Side-chain replacements in an antibody Fv against a DUF3630 family protein

The target was a bacterial DUF3630 family protein: MNIYQVRLDKEAVSLAIRGDIDVDRFDDFAEPLAVALDCRVLERQWGADRHQWLLDFEGCRLWLNFEFYGDVAWLASDREEDLEVLEFLASLLKPLIREEQP

The starting Fv, numbered sequentially along each chain, was: VH: EVQLVESGGGLVQPGGSLRLSCAASGFTFSEYGYNWVRQAPGKGLEWVGEIHNIRGFPTTHYAESVKGRFTISRDDSKNSLYLQMNSLKTEDTAVYYCARDPYRYSISRNSSVGEAPWGQGTTVTVSS VL: DIVMTQTPLSLSVTPGQPASISCKSSQSLEQKGMAIRLNWVLQKPGQSPQRLIYEASKRASGVPDRFSGSGSGTDFTLKISRVEAEDVGVYYCMQDKKPKTFGQGTKLEIK

Predicted complex (target, then binder):
Amino acid sequence: MNIYQVRLDKEAVSLAIRGDIDVDRFDDFAEPLAVALDCRVLERQWGADRHQWLLDFEGCRLWLNFEFYGDVAWLASDREEDLEVLEFLASLLKPLIREEQP
Amino acid sequence: EVQLVESGGGLVQPGGSLRLSCAASGFTFSEYGYNWVRQAPGKGLEWVGEIHNIRGFPTTHYAESVKGRFTISRDDSKNSLYLQMNSLKTEDTAVYYCARDPYRYSISRNSSVGEAPWGQGTTVTVSS
Amino acid sequence: DIVMTQTPLSLSVTPGQPASISCKSSQSLEQKGMAIRLNWVLQKPGQSPQRLIYEASKRASGVPDRFSGSGSGTDFTLKISRVEAEDVGVYYCMQDKKPKTFGQGTKLEIK
Repeated sequence: MNIYQVRLDKEAVSLAIRGDIDVDRFDDFAEPLAVALDCRVLERQWGADRHQWLLDFEGCRLWLNFEFYGDVAWLASDREEDLEVLEFLASLLKPLIREEQP
Repeated sequence: EVQLVESGGGLVQPGGSLRLSCAASGFTFSEYGYNWVRQAPGKGLEWVGEIHNIRGFPTTHYAESVKGRFTISRDDSKNSLYLQMNSLKTEDTAVYYCARDPYRYSISRNSSVGEAPWGQGTTVTVSS
Repeated sequence: DIVMTQTPLSLSVTPGQPASISCKSSQSLEQKGMAIRLNWVLQKPGQSPQRLIYEASKRASGVPDRFSGSGSGTDFTLKISRVEAEDVGVYYCMQDKKPKTFGQGTKLEIK
């Protein structure tokens, strides 16, 4: 699992994660990500153009989404109070950020 | 009316540079990804590259034949897509189309597949 | 890259007769539980390309029901149940995984 950038969007209550993500092998990215975030994976769903995984962080339910056309996944919540959880999760990812090779 | 209009084509010498533009209207530009596709005279369609801007992260991918020479960019505030072509070769002679990806970026669980509009094309001729 | 191979490359059809175009990919386009990223595109003479079929079998908006797509894995087919004069042009299959690639095209003409 290689992560190059993270970005918190406070208005959307989402944490975007840019990395090496293969749509055909999403589990090779998402399973280690869930471990790094200390999350349980509750559901692994998909739609026509995306993966959607339901994660649980200490009772906080977060959707991990990945649309087929980019190298970006994001954690999202419908609740504004979960923004503090996403801020904490972003801090857990910071030491894992790698330099992207040309 | 959903519309894409290319411009900036012309005659250029090998080794030269050219910048193409694609102006969009009739839809929310920032919600989609975009492609450049070209067609050499008498030949089939060839994908040139793509650009997305998902959750504020721009990403680009290129066909091997243009990698390192072509750069795709977008300006969502101007509803415009660009193709910068450097170190042009005679093999780059083609009609260049911009095309919108049909899948809309969405936070919701429901995806939507819409229209896949193409522009009318702009002609690039690379000749001595 | 995924190579897309079309057959035939040229097709001449009497109006009202059926037509069939085959497309073969060098790798499977199936993904577990996801849509198959296989498209059919028509370029009519003097026009820009237009999408006919997406996700292997779904007709784009405004496409007549005489057009149908089918297939799975590496083998895909576009069928026109009754060819009309307006169907003249070049048909391309295209996969839109990364990177996107087109077949060589099949030119359809009226006999």

All structures were modeled, and the effects on binding are estimates that have not been tested by experiment.

1. Once light Gly33→Tyr was introduced, the predicted interaction with the target weakened. The glycine, in CDR-L1, had only grazed target Trp46. The mutant could not be placed on the target with confidence, so its contacts were unknown, although a large ring may have been hard to accommodate in this loop. The starting design remained the reference, the best design so far.

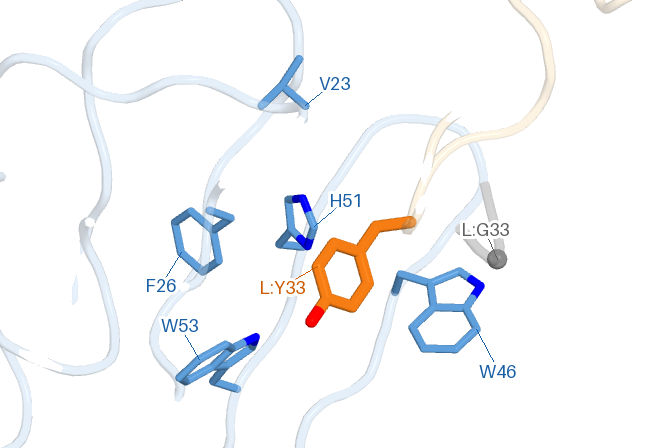
Light Gly33→Tyr, overlaid on the earlier pose near target Val23, Trp46 and His51, with the old residue gray, the new one orange and target residues blue. The close-ups each come from a single predicted structure, whose polar contacts are dashed; a bond that most other predictions lack is treated as absent in the text.

2. Against the reference, heavy Arg55→Leu was predicted to win on binding. In CDR-H2, the arginine had rested against target Ala16, Val72 and Trp74. Leucine kept Ala16 and Trp74, added target Asp9 and Ser14, and made a backbone hydrogen bond to target Arg7. Heavy Ile54 and Ile107 also gained contacts with target Trp74, while losses included the bond from heavy His61 to target Asp71. A compact nonpolar side chain probably suited this partly hydrophobic strand surface better than a long, charged one. The mutant became the reference.

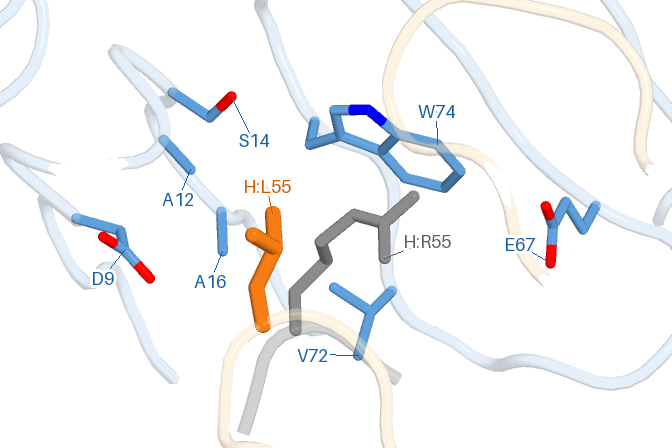
Heavy Arg55→Leu among target Asp9, Ser14, Ala16, Val72 and Trp74.

3. For heavy Phe57→Asn, the computed affinity fell sharply. This CDR-H2 phenylalanine had lain across target Gln5, Arg7, Ala16, Arg18 and Val72, and no reliable arrangement of the complex emerged with asparagine. A small polar amide presumably could not cover the strands as the broad, flat ring had. Phenylalanine was retained.

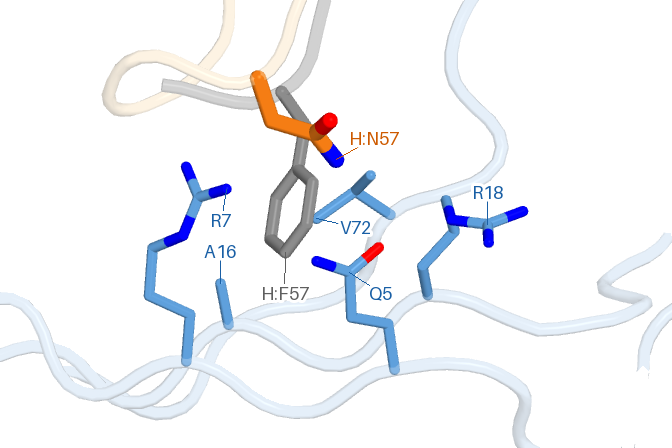
Heavy Phe57→Asn, overlaid on the earlier pose, with target Gln5, Arg7, Ala16, Arg18 and Val72.

4. Adding heavy Tyr105→Phe to the binder was expected to make binding tighter. Both rings, in CDR-H3, lay against target Glu67 and Trp74, and the only contact to change was that of light Met34 with target Val23, which was lost. The contacts therefore did not explain the gain. Possibly the tyrosine hydroxyl had been shielded from water without finding a hydrogen-bond partner. The replacement was carried forward.

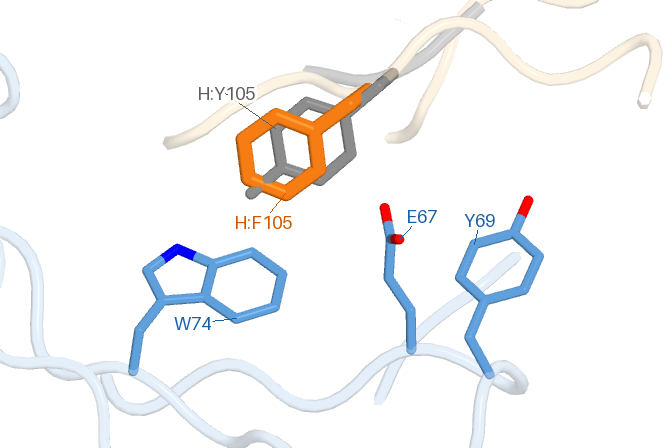
Heavy Tyr105→Phe beside target Glu67, Tyr69 and Trp74.

5. With light Arg37→Tyr in place, the modeled interaction became much weaker. Either side chain at this CDR-L1 position touched target Phe68, but nearby light Lys32 lost its backbone hydrogen bond to target Trp46. That seemed too little to explain so large a drop, and removing a positive charge near an acidic part of the target may have contributed. The reference was unchanged.

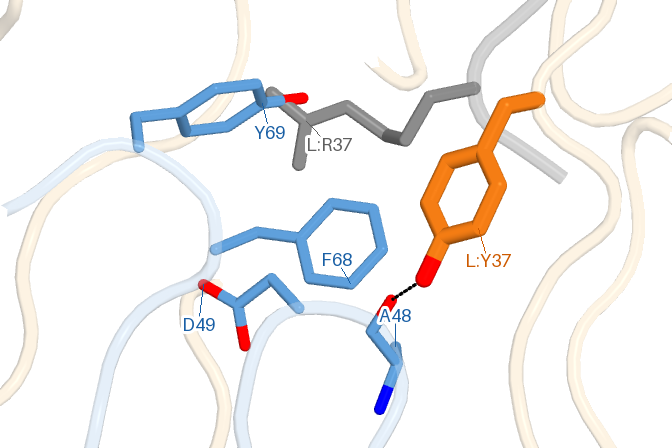
Light Arg37→Tyr with target Ala48, Asp49, Phe68 and Tyr69.

6. Compared with the reference, heavy Arg109→Glu roughly tied in predicted binding. Both residues made a backbone hydrogen bond from CDR-H3 to target Arg50. Elsewhere, light Met34 reached target Val23 and light Lys98 reached target Tyr69. Reversing the charge probably mattered little because this position engaged the target through its main chain. The reference kept arginine.

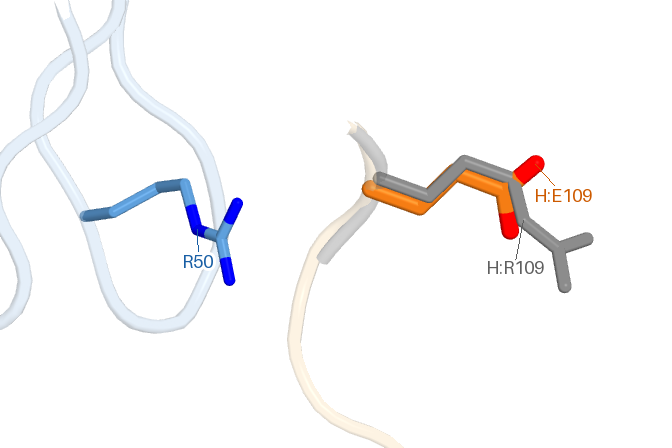
Heavy Arg109→Glu next to target Arg50.

7. In the case of light Gly33→Thr + light Lys98→Asn, predicted affinity dropped steeply. Threonine pressed against target Trp46 and His51, but its light-chain neighbors lost contacts: Lys32 its backbone bond to target Trp46, and Ala35 its packing with target Ala48. In CDR-L3, asparagine held no lasting contact where lysine had formed salt bridges with target Asp22 and Asp24. Losing those charge pairs was a plausible cause, although the two replacements could not be judged separately. Neither was kept.

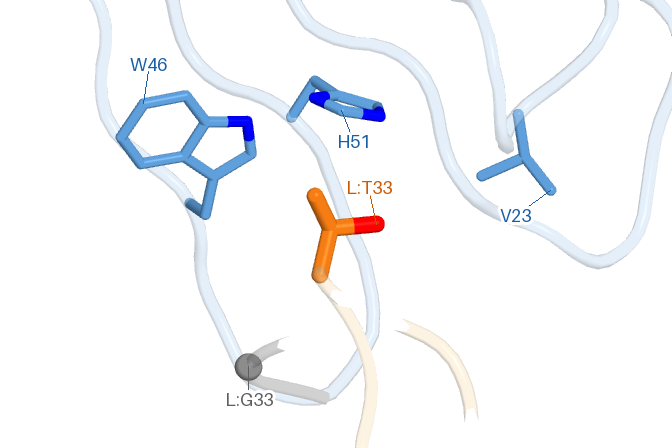
Light Gly33→Thr near target Val23, Trp46 and His51, with the old binder overlaid on the new pose.

8. Putting light Met34→Val into the binder was expected to weaken binding. Methionine had stretched from CDR-L1 to target Trp46, Arg50, His51 and Phe68, of which valine reached only Trp46 and Phe68. The backbone bonds from light Lys32 to target Trp46 and from light Ala35 to target Ala48 also disappeared. The short, branched valine apparently filled the site less well and unsettled the loop. Methionine stayed.

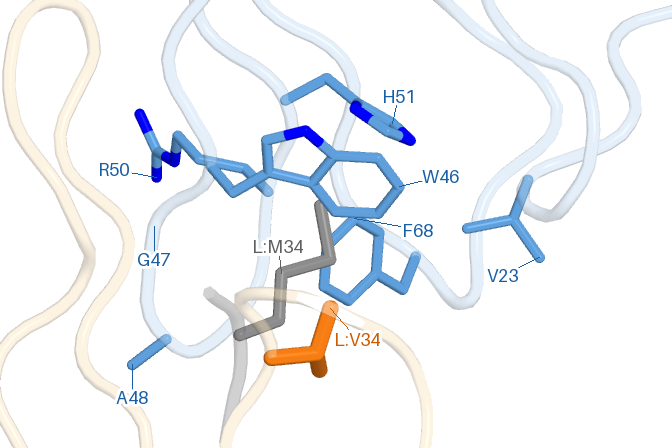
Light Met34→Val among target Trp46, Ala48, Arg50, His51 and Phe68.

9. Once heavy Ile107→Arg + heavy Asn110→Leu were introduced into CDR-H3, the predicted interaction weakened greatly. Arginine gained a salt bridge with target Asp78 and new hydrogen bonds, but lost the backbone bond to target Arg50. Leucine lay against target Gly47, Arg50 and Gln52, but could not reproduce the asparagine's bond to the backbone of target Ala48. Heavy Ser111 also lost its backbone bond to target Asp49. The new contacts seemingly failed to make up for this disrupted network, though neither replacement could be blamed alone. Both were dropped.

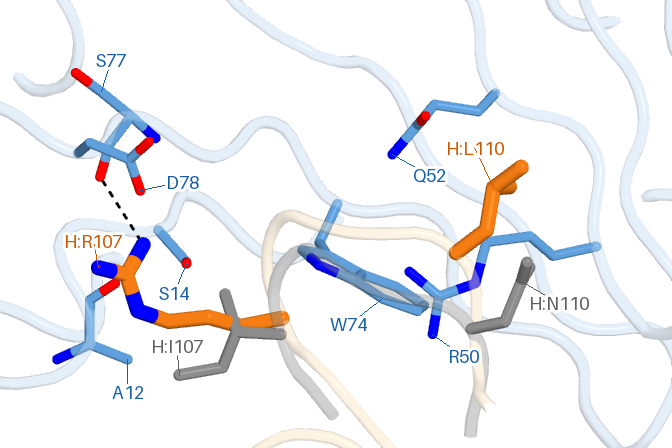
Heavy Ile107→Arg + heavy Asn110→Leu with target Ala12, Arg50, Gln52, Trp74 and Asp78.

10. Against the reference, heavy Ser111→His was predicted to lose on binding. The CDR-H3 serine had hydrogen-bonded to target Asp49 and Glu67, with a further backbone bond to Asp49. Histidine touched and bonded to Asp49 but gave up the other links, and heavy Ile107 lost its backbone bond to target Arg50. The ring was probably too bulky for a polar site that suited a small hydroxyl. Serine was retained.

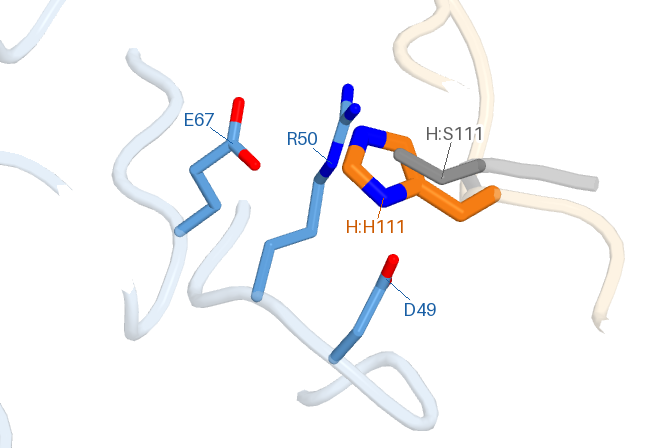
Heavy Ser111→His beside target Asp49, Arg50 and Glu67.

11. For heavy Leu55→Trp, the computed affinity declined. Tryptophan kept the leucine's contacts with target Asp9, Ala16 and Trp74, spread onto target Ala12, Ser14 and Val72, and made a backbone bond to target Arg7. These wider contacts did not explain the loss. Since arginine had also fared worse than leucine, the site appeared to prefer a nonpolar side chain of moderate size. Leucine stayed in the reference.

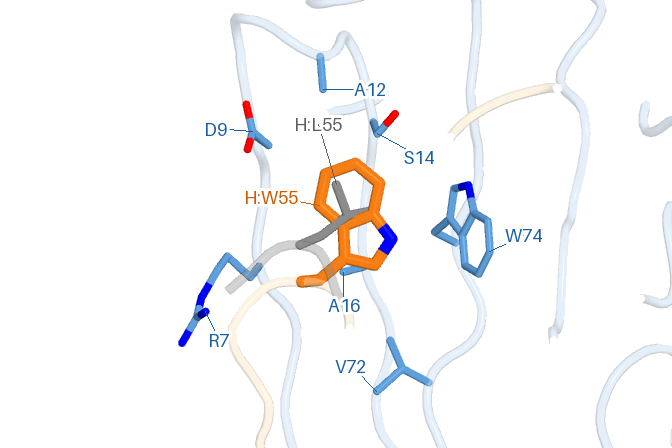
Heavy Leu55→Trp among target Arg7, Asp9, Ala16, Val72 and Trp74.

12. Adding heavy Thr59→His was expected to make binding far weaker. The CDR-H2 threonine had hydrogen-bonded to target Asp71, whereas histidine leaned on target Gly70 and Val72. Heavy Ile54 lost its own contact with that valine, and heavy Ile107 and light Lys32 lost backbone bonds to the target. The larger ring may have shifted the way the whole Fv sat. The mutant was set aside.

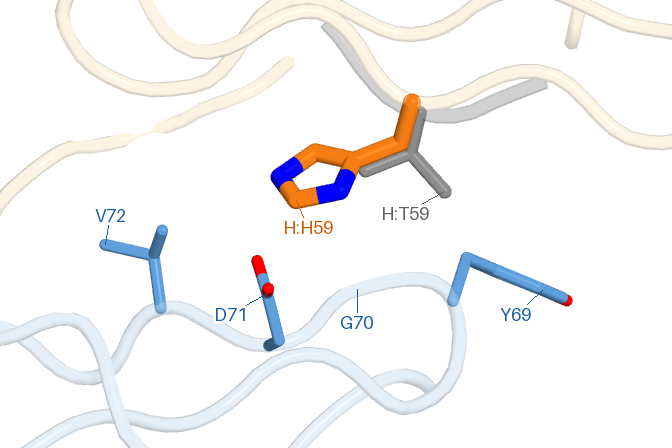
Heavy Thr59→His near target Gly70, Asp71 and Val72, with the old binder overlaid on the new pose.

13. After heavy Pro58→Val was introduced, the modeled interaction strengthened. Neither residue was in steady contact with the target, although the hydrogen bond to target Asp71 passed from heavy Thr59 to heavy His61 in the framework. The benefit was presumably indirect: proline restricts the backbone, and its removal may have let CDR-H2 settle more favorably. This mutant became the reference.

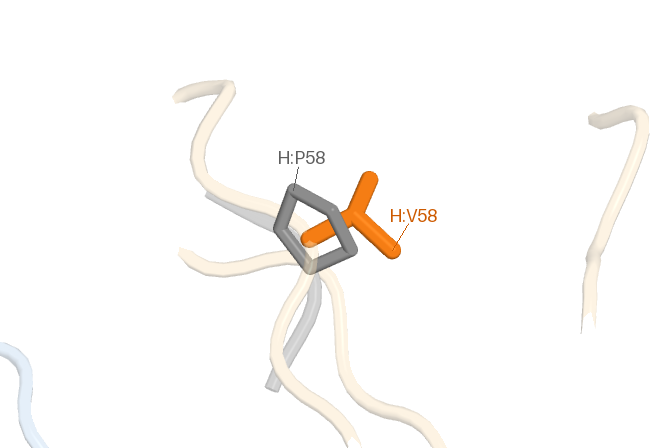
Heavy Pro58→Val, with no target residue near enough to be drawn.

14. Set against the reference, heavy Tyr103→Leu + light Gln31→Ser came out ahead in predicted binding. Leucine, in CDR-H3, kept the contact with target Tyr69 and added target Asp49. Serine, in CDR-L1, preserved a hydrogen bond to the backbone of target Val23 and added one to target Asp24. Light Arg37 gained a salt bridge with target Asp49, although that aspartate lost its bonds to heavy Ser111 and lay near the like charge of light Glu55. Smaller side chains may have allowed a closer fit, but their separate contributions were unknown. Both were carried forward.

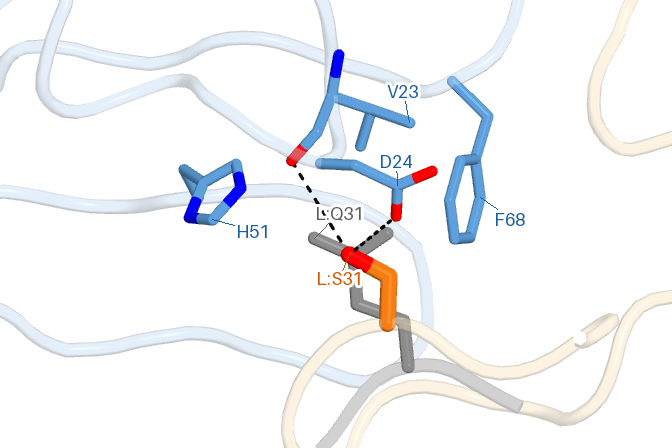
Light Gln31→Ser with target Val23, Asp24, His51 and Phe68.

15. For heavy Ser111→Thr + light Arg37→Leu, predicted affinity was much lower. Threonine hydrogen-bonded to target Asp49 in place of target Glu67. Leucine still touched target Phe68 but could not form the salt bridge with Asp49. The result agreed with the earlier tyrosine mutant in suggesting that light Arg37 supplied a useful charge, although the threonine may have shared the blame. Neither replacement was kept.

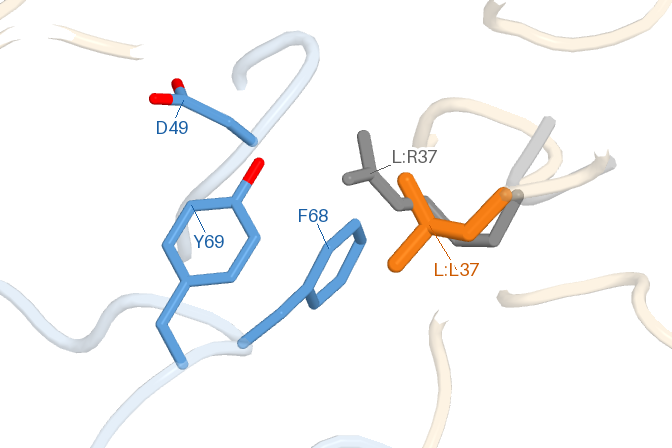
Light Arg37→Leu beside target Asp49, Phe68 and Tyr69.

16. Putting light Ala35→Ile into the binder was expected to loosen binding. Isoleucine preserved the alanine's packing and main-chain hydrogen bond with target Ala48, and extended to target Asp49 and Phe68. However, light Arg37 lost its salt bridge with that aspartate, while light Lys32 and Met34 lost touch with target His51 and Val23, respectively. The extra bulk probably displaced more useful CDR-L1 contacts. Alanine was retained.

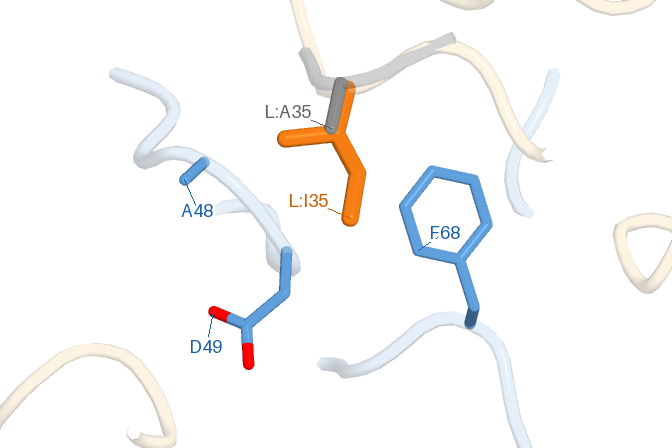
Light Ala35→Ile with target Ala48, Asp49 and Phe68.

The best design overall was mutant 14, which carried heavy Arg55→Leu + heavy Pro58→Val + heavy Tyr103→Leu + heavy Tyr105→Phe + light Gln31→Ser. Its interface was modeled with confidence, and it was predicted to bind far better than the starting Fv.

Its sequence was: VH: EVQLVESGGGLVQPGGSLRLSCAASGFTFSEYGYNWVRQAPGKGLEWVGEIHNILGFVTTHYAESVKGRFTISRDDSKNSLYLQMNSLKTEDTAVYYCARDPLRFSISRNSSVGEAPWGQGTTVTVSS VL: DIVMTQTPLSLSVTPGQPASISCKSSQSLESKGMAIRLNWVLQKPGQSPQRLIYEASKRASGVPDRFSGSGSGTDFTLKISRVEAEDVGVYYCMQDKKPKTFGQGTKLEIK

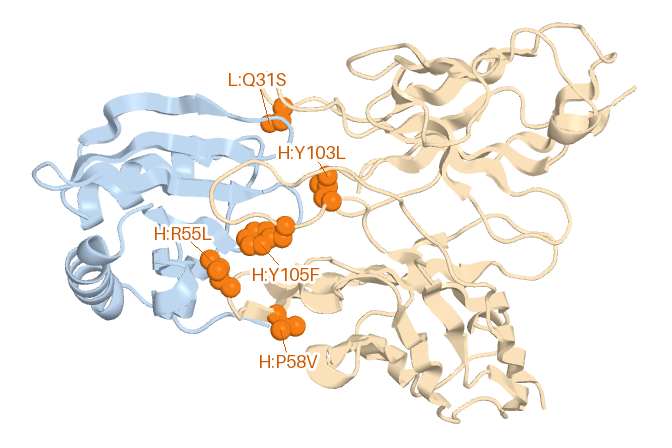
The whole final complex, with the target pale blue, the binder pale orange and the side chains that differ from the start as orange spheres.

On the target's strands, around Ala16, Val72 and Trp74, the predictions favored nonpolar cover from the heavy chain: an aromatic ring at Phe57, a medium aliphatic side chain at Leu55 and a ring without a hydroxyl at Phe105. Valine was preferred to proline at heavy position 58. Along target Gly47 to Arg50 and at Glu67, they favored the hydrogen bonds made by heavy Ile107, Asn110 and the small Ser111, while heavy position 109 accepted either charge.

In the light chain, the predictions favored positive side chains facing acidic target loops, with light Arg37 at target Asp49 and light Lys97 and Lys98 at the patch formed by target Asp22 and Asp24. They also favored the long, flexible light Met34 between the small Gly33 and Ala35. Light Ser31 and heavy Leu103 were favored as a pair. The changes to avoid were removing the ring at heavy 57, neutralizing light Arg37 or possibly Lys98, and adding bulk at heavy 55, 59 and 111 or light 33 and 35, even where a larger side chain touched more of the target.